# Tuning a nanobody against a bacterial HEAT repeat protein

A tryptophan, the bulkiest amino acid, juts from a helix at the site explored here on a bacterial HEAT repeat domain-containing protein. Nearby lie other aromatic rings, several glutamates and a loop bearing an arginine.

Target: MSNKFLIQALQEHNLPVWDKLHIVLDLAEKKDNEIYPIILDFIEQPEFKRCKGTLIYALENYPPEPLFEKAIDWLIHGEFEVAHGAFNIINKISKLSGDQVDNAYEIIKTFSTNHQNERWRTELLNDVLDMFE

Starting nanobody: EVQLVESGGGLVQPGGSLRLSCAASGYTLSTSFVGWYRQAPGKGREFVAAINWYGRTFYADSVKGRFTISRDNSKNTVYLQMNSLRAEDTAVYYCAAKEFDDDPYDYWGQGTQVTVSS

Predicted structure:
């Protein structure tokens, strides 16, 4: 069955969320290029509010650099799986500009200073800050 | 009626191992997000490990490399293999389950005691 048929099913059939998530994970594991913009769209839809972590995990199969700024936002504001997915995306980036690093460092540091976080989030935030040093 | 039942706790020497089990009845763990939490006396409950519905695992920094979470769908059971145990691991260990990561936990077990002492 072709990847195009599966992508068409996502768009033309009213599938249950579980079935859509299985298709997304399967195609993303294969690094399908057509599913990538669909994943980004799904993250913003109310239908997937409870399972953004799965969608962000699917994005880990793609180049991380275009996702850097989104990943910083997800790291800070996301729930458990979302924040961990964001960390994995950031951790794979090999090259950032000095301005990107400086901006992200300030955002994370300011958030950490101004918020009382659970230990698991503090650990993630500190690990990212350590990467930038 | 839904129940999560932890077992496998006990007294163990530092450096020893234990395997905790979380067995469910009335609830399917194979399609769930399942977490292990622990609480020492006078302290807050803290995250230990989790496994999500498609098998991805998560660990607290303090247990990475020592603890392994796994799931046996045929027994509707999640396990926590705990190696290289330390005195700091002494706590009551709870399992909890929810459908998706952004949900509140639907169910909690009653807990099993782990004591690491010479």
């Amino acid at each position: 069955m072709s990847n195009k048929f599966l992508i068409q099913a996502l768009q033309e059939h009213n599938l249950p969320v579980w079935d859509k998530l299985h298709i997304v994970l399967d195609l993303a594991e294969k690094k399908d290029n057509e599913i990538y913009p669909i994943i980004l769209d799904f993250i913003e839809q109310p239908e997937f509010k409870r399972c953004k972590g799965t969608l962000i995990y699917a994005l880990e199969n793609y180049p991380p650099e275009p996702l850097f700024e989104k990943a910083i936002d997800w790291l800070i504001h996301g729930e458990f799986e979302v924040a961990h997915g964001a960390f994995n995306i950031i951790n794979k980036i090999s090259k950032l500009s000095g301005d990107q690093v400086d901006n992200a460092y300030e955002i994370i540091k300011t958030f950490s200073t101004n918020h009382q976080n659970e230990r698991w989030r503090t650990e993630l935030l500190n690990d990212v800050l350590d990467m930038f040093e | 009626e839904v129940q999560l039942v932890e077992s496998g706790g006990g007294l163990v020497q530092p450096g020893g191992s234990l395997r905790l089990s979380c067995a469910a009845s009335g609830y399917t763990l194979s399609t769930s997000f399942v977490g292990w939490y622990r609480q020492a006396p006078g302290k807050g409950r803290e995250f230990v490990a989790a496994i999500n519905w498609y098998g991805r695992t998560f660990y607290a920094d303090s247990v990475k490399g020592r603890f392994t979470i796994s799931r046996d769908n045929s027994k509707n059971t999640v396990y926590l293999q705990m190696n290289s145990l330390r005195a700091e691991d002494t706590a009551v260990y709870y399992c909890a389950a929810k459908e998706f990561d952004d949900d509140p936990y639907d169910y909690w077990g009653q807990g099993t005691q782990v004591t690491v002492s010479s």

All structures, and all gains or losses in binding, were computed rather than measured. Numbering is sequential along each chain, not by an antibody scheme. Substitutions always refer to the binder, and each candidate was built from the best design so far, the incumbent.

## 1. F100A and D103E

In the binder's CDR3 loop, Phe100 lay against target Trp18, Arg50 and Cys51, while Asp103 formed a salt bridge with Arg50. The candidate was predicted to bind worse. Ala100 reached only Arg50, and Glu103 found no stable partner. Losing either the ring or the charge pair could account for this.

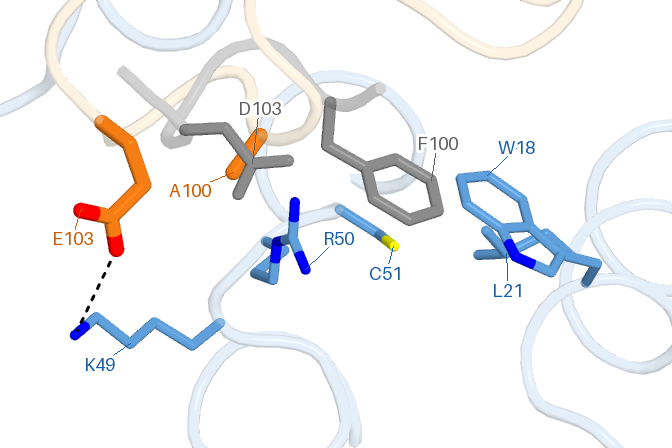
F100A and D103E near target Trp18, Arg50 and Cys51, with old side chains gray, new ones orange and target residues blue. Here and below, any dashes link polar atoms that lie close in one sampled model; the discussion ignores those that don't recur across predictions.

## 2. W53F, F100R and D102Q

Binder Trp53, in CDR2, covered target Trp18, Leu21, His22 and Leu25 and hydrogen-bonded to Thr54. Phe100 also touched target Trp18, and Asp102 met Arg50 and Glu79. The modelled interaction got weaker. Phe53 kept only Trp18, Arg100 sat against the like-charged Arg50, and Gln102 merely grazed it. Poorer coverage of the hydrophobic patch probably contributed.

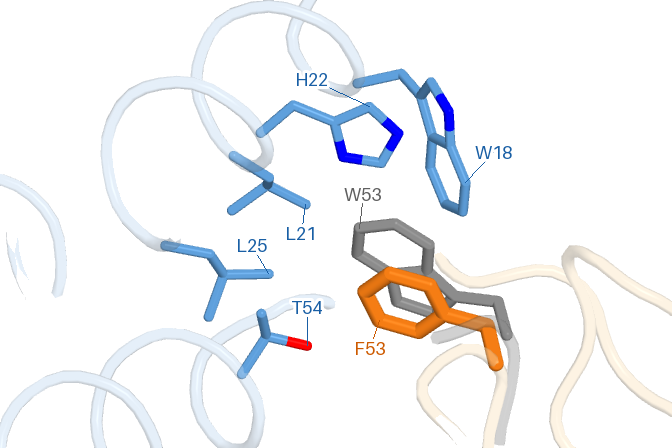
W53F beside target Trp18, Leu21, His22, Leu25 and Thr54.

## 3. F33R and F100Y

Phe33, in CDR1, rested on target Phe80 and Glu81, and Phe100 on Trp18, Arg50 and Cys51. This pair ranked worse. Tyr100 preserved its predecessor's contacts, whereas Arg33 traded Phe80 for a salt bridge to Glu81. Binder Glu99 also lost its bridge to target Arg50. The new charge pair apparently did not repay these losses.

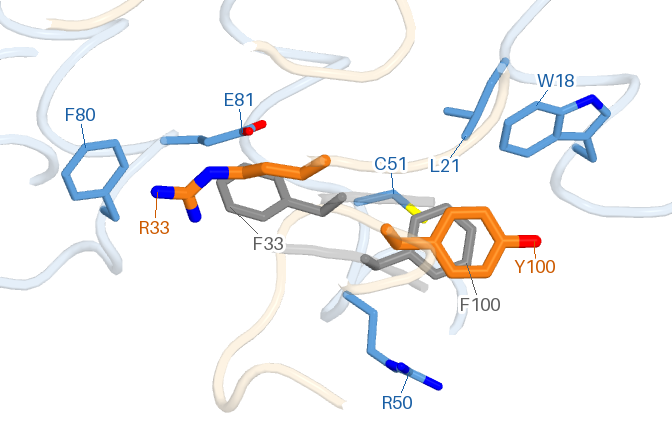
F33R and F100Y with target Trp18, Arg50, Phe80 and Glu81.

## 4. F33H and Y54F

Phe33 was replaced again, together with CDR2's Tyr54, which touched target Leu25, Thr54 and Tyr57. Expected to be a stronger binder, this candidate became the incumbent. His33 hydrogen-bonded to target Glu81, Phe54 kept the same neighbours without a hydroxyl, and framework Phe47 gained target Trp120. A small polar ring plausibly suits the glutamate, though the effects cannot be separated.

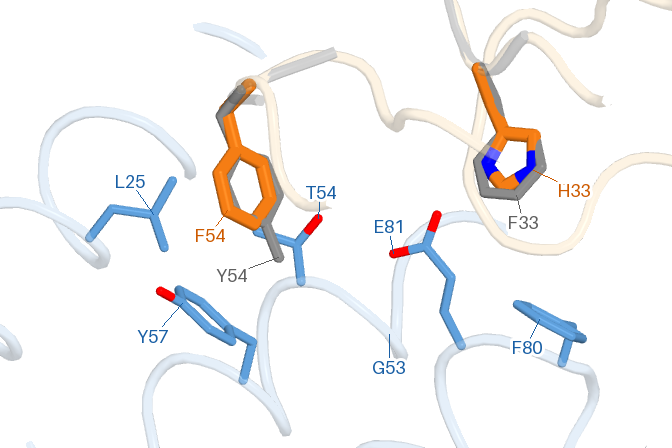
F33H and Y54F with target Leu25, Tyr57, Phe80 and Glu81.

## 5. F54V, F58P and D102F

Phe54 and Phe58 were CDR2 rings, the first meeting target Tyr57 and the second Phe80, Glu81 and His84. Asp102 hydrogen-bonded to the target backbone at Arg50 and Lys52. Predicted binding became far worse. No reliable pose emerged, so the cause is uncertain, but removing both rings and adding a proline could have disrupted CDR2.

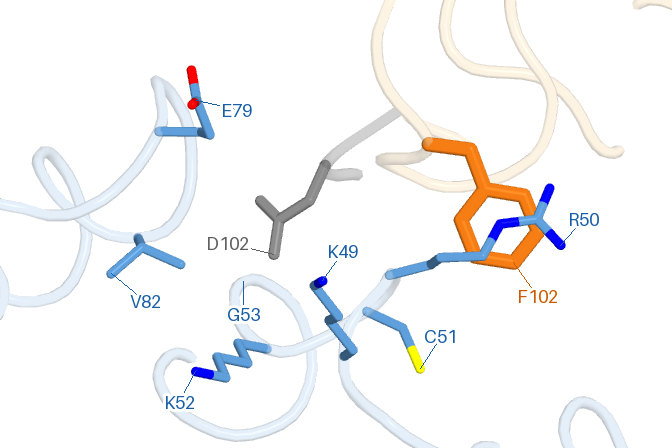
D102F near target Arg50, Lys52 and Glu79, with the variant laid onto the earlier design's pose.

## 6. F58W and D103W

Phe58 lay across target Phe80, Glu81 and His84, and Asp103 paired with Arg50. The candidate ranked better and took over as incumbent. Trp58 held the same partners with a broader ring, while Trp103 gave up the salt bridge to lean on target Glu79. Extra buried surface at either position may explain the gain.

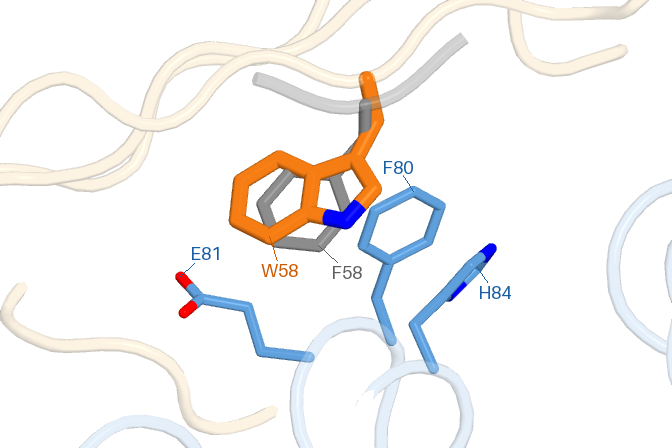
F58W against target Phe80, Glu81 and His84.

## 7. H33R and P104D

His33 touched target Phe80 and hydrogen-bonded to Glu81, while CDR3's Pro104 just brushed Arg50. A weaker binder was predicted. Arg33 formed salt bridges with Glu79 and Glu81 but left Phe80, and Asp104 made no lasting contact. As in candidate 3, charge seemed a poor exchange for a ring here.

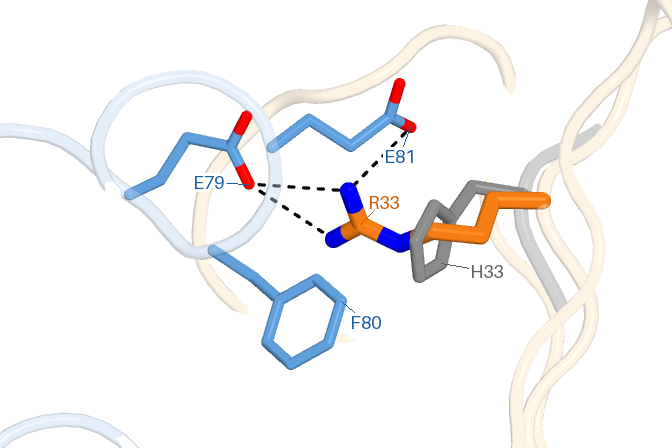
H33R beside target Glu79, Phe80 and Glu81.

## 8. T31G and N52F

CDR1's Thr31 rested on target Trp18, and CDR2's Asn52 hydrogen-bonded to Glu81. The modelled interaction weakened sharply. Gly31 hardly reached Trp18, Phe52 touched Glu81 without bonding, and binder His33 lost both Phe80 and Glu81. The bulky newcomer may have disturbed the polar groups around the glutamate.

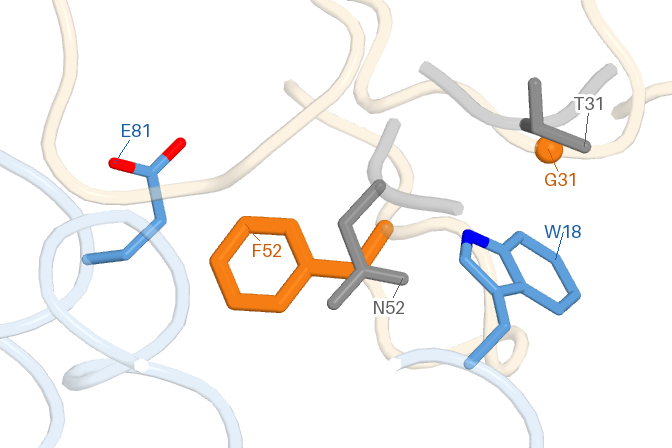
T31G and N52F with target Trp18 and Glu81.

## 9. F100Y, D102G and W103D

Phe100 contacted target Trp18, Arg50 and Cys51. Asp102 bonded to Arg50's backbone but sat near the like-charged Glu79, which Trp103 touched. This candidate was predicted to bind better and became the incumbent.

Tyr100 settled against target Val17, Trp18, Leu21 and Cys51. The backbones of Gly102 and Pro104 hydrogen-bonded to Arg50, and that of the restored Asp103 to Glu79, despite their matching charges. Glycine's flexibility perhaps let the loop reseat itself, since F100Y had made no such shift in candidate 3.

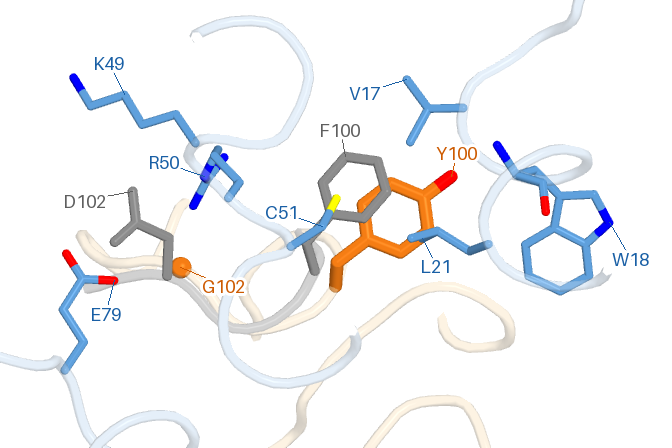
F100Y and D102G with target Val17, Trp18, Leu21, Arg50 and Glu79.

## 10. D101E and D103H

In CDR3, Asp101 hydrogen-bonded to target Arg50, Gly53 and Thr54, close to Glu81, while Asp103 lay against Glu79. The result ranked far worse. Glu101 retained those bonds and His103 still bonded to Glu79, but binder His33 lost Phe80 and Glu81. The longer acid may have crowded that region, although the contacts leave so large a drop partly unexplained.

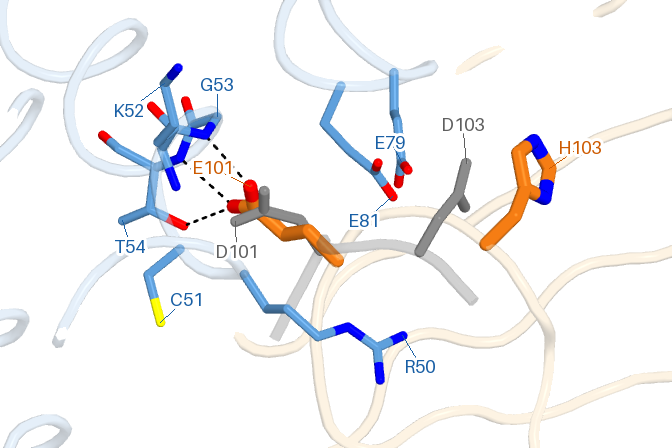
D101E and D103H among target Arg50, Gly53, Thr54, Glu79 and Glu81.

## 11. D101W and D103N

The same aspartates, bonded around target Thr54 and Glu79 respectively, were replaced differently. Predicted binding was essentially unchanged, and the incumbent stayed. Trp101 took over target Val17, Trp18, Leu21 and Cys51, binder Tyr100 turned to hydrogen-bond with Glu81, and Asn103 only skimmed Arg50. One ring apparently stood in for another.

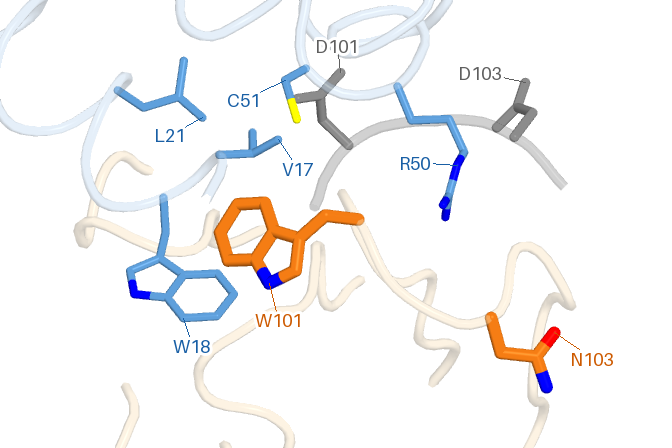
D101W and D103N near target Val17, Trp18, Leu21 and Arg50, with the old binder laid onto the new pose.

## 12. S30K, Y100D and D103S

CDR1's Ser30 grazed target Trp18, Tyr100 covered the patch around it, and Asp103 met Glu79. The candidate was expected to be a weaker binder. Asp100 left the patch for a salt bridge with Arg50, which lost hydrogen bonds from binder Gly102 and Pro104. Lys30 and Ser103 made little or no contact. Charge again seemed unable to replace aromatic packing.

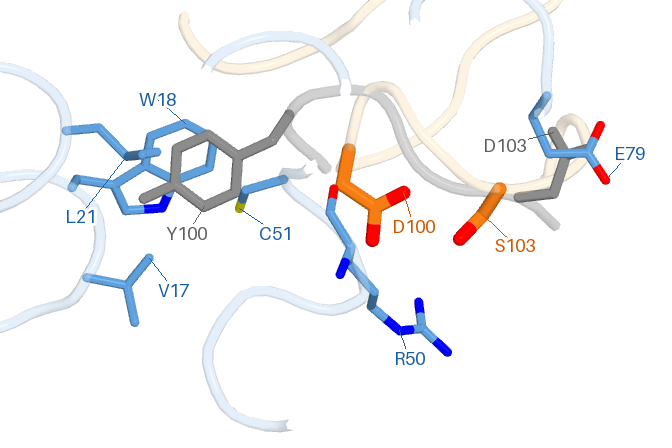
Y100D and D103S with target Trp18, Leu21, Arg50 and Glu79.

## 13. F54R and G102R

Binder Phe54 lay on target Thr54 and Tyr57, and Gly102 bonded to Arg50. The modelled interaction got much weaker. Arg54 gained a salt bridge to Glu81, but Arg102 put positive charge beside Arg50 and lost the backbone bonds. Binder Trp53 also lost its bond to target Thr54. Repulsion and a displaced loop are plausible causes.

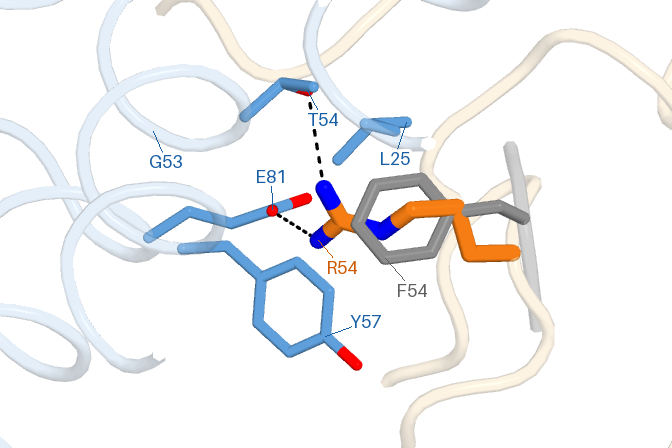
F54R near target Thr54, Tyr57 and Glu81.

## 14. R56F and K98R

CDR2's Arg56 lay along target Tyr57 and formed a salt bridge with Glu60, whereas CDR3's Lys98 scarcely touched Arg50 and Phe80. This candidate ranked far worse. The model could not place it with confidence. Phenylalanine cannot pair with Glu60, which makes R56F the likelier, but unproven, cause.

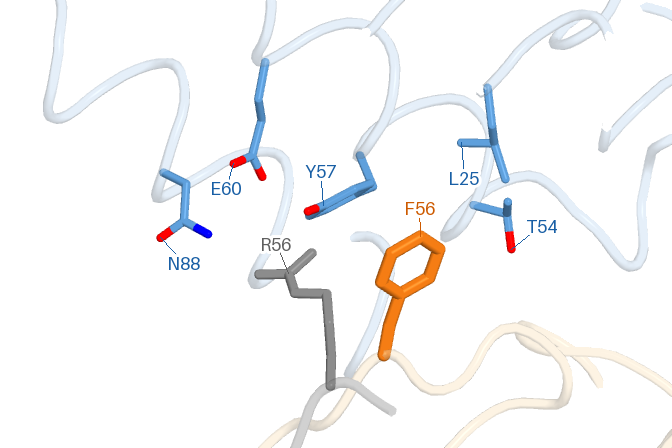
R56F near target Tyr57 and Glu60.

## 15. H33Y, E99Y and D103H

His33 hydrogen-bonded to target Glu81, CDR3's Glu99 brushed Arg50, and Asp103 bonded to Glu79. Much weaker binding was predicted. Tyr33 kept Phe80 and Glu81 as neighbours but lacked the hydrogen bond. The backbones of Tyr99 and His103 engaged Arg50, while binder Asp101 lost its bond there and Tyr100 left target Leu21. CDR3 seemed to have shifted into a poorer fit.

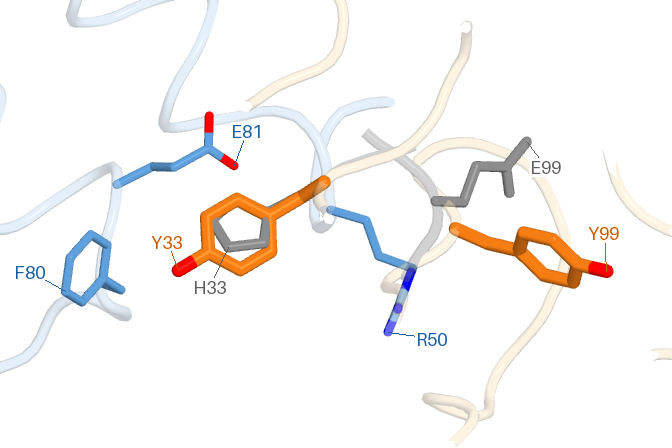
H33Y and E99Y with target Arg50, Phe80 and Glu81.

## 16. H33N, W58Y and Y100F

His33 and Trp58 both touched target Phe80 and Glu81, and Tyr100 reached Val17 and Leu21. The candidate was predicted to bind far worse. Asn33 barely met Glu81, while Tyr58 and binder Asn52 lost it altogether. Phe100 returned to target Trp18, Arg50 and Cys51. Smaller side chains probably loosened both regions.

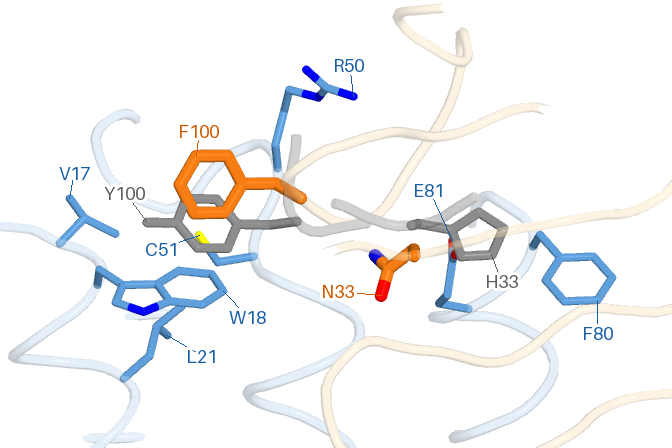
H33N and Y100F with target Val17, Trp18, Leu21, Phe80 and Glu81.

## 17. D101Y and D106E

Asp101 bonded to target Arg50, Gly53 and Thr54, and CDR3's Asp106 formed a salt bridge with Arg50. The candidate ranked about level with the incumbent, which was retained. Tyr101 and Glu106 made almost no contact, while binder Tyr100 again bonded to target Glu81. Removing an acid from beside that glutamate may have offset the losses.

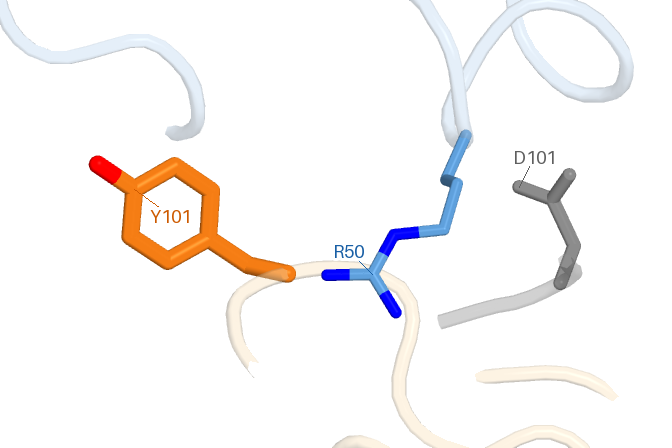
D101Y near target Arg50, with the old binder laid onto the new pose.

## 18. G102T and P104T

Gly102 and Pro104 both hydrogen-bonded to target Arg50 through their backbones. The modelled interaction got weaker. Thr102 merely leaned on Arg50, Thr104 had no steady partner, and binder Tyr100 lost target Leu21. Threonines probably could not hold the turn that glycine and proline allowed.

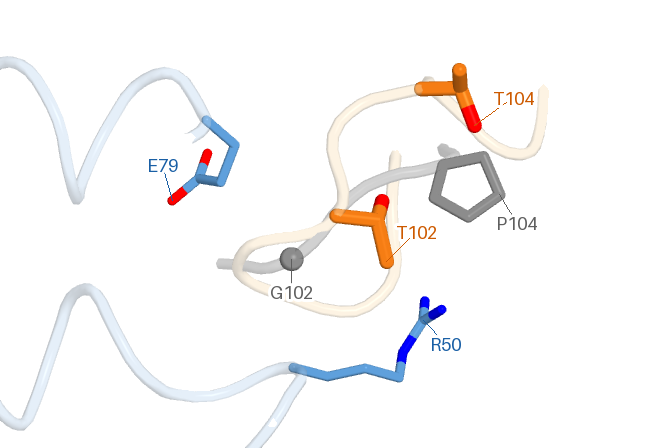
G102T and P104T near target Arg50 and Glu79.

## What this target wants from a binder

Candidate 9 was the best overall, ranking far better than the start with a confidently modelled interface. It carried F33H, Y54F, F58W, F100Y and D102G, with position 103 back to aspartate.

Final nanobody: EVQLVESGGGLVQPGGSLRLSCAASGYTLSTSHVGWYRQAPGKGREFVAAINWFGRTWYADSVKGRFTISRDNSKNTVYLQMNSLRAEDTAVYYCAAKEYDGDPYDYWGQGTQVTVSS

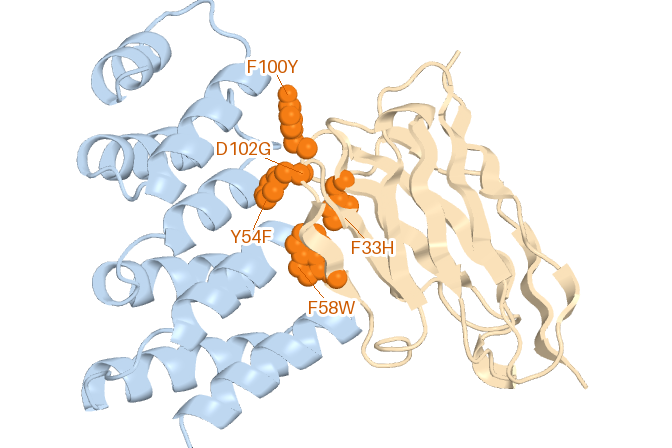
The final complex, with the target pale blue, the binder pale orange and side chains that differ from the start as orange spheres.

Because substitutions came in groups, each preference is an inference. The predictions favor aromatic cover on the target's helices: binder Trp53 and Tyr100 around Trp18 and Leu21, Phe54 on Tyr57, and Trp58 and Phe47 by Phe80. They favor compact hydrogen-bonding side chains, His33 and Asn52, at target Glu81, and keeping Arg56 opposite Glu60. Target Arg50 appears best held by the CDR3 backbone, with glycine at 102 and proline at 104.

Position 101 tolerated large aromatics without predicted gain, and 103 accepted several side chains, though both candidates with histidine there ranked far worse. The predictions argue against shrinking the interface rings, adding bulk at 52, placing positive charge beside target Arg50, and trading a ring for a salt bridge.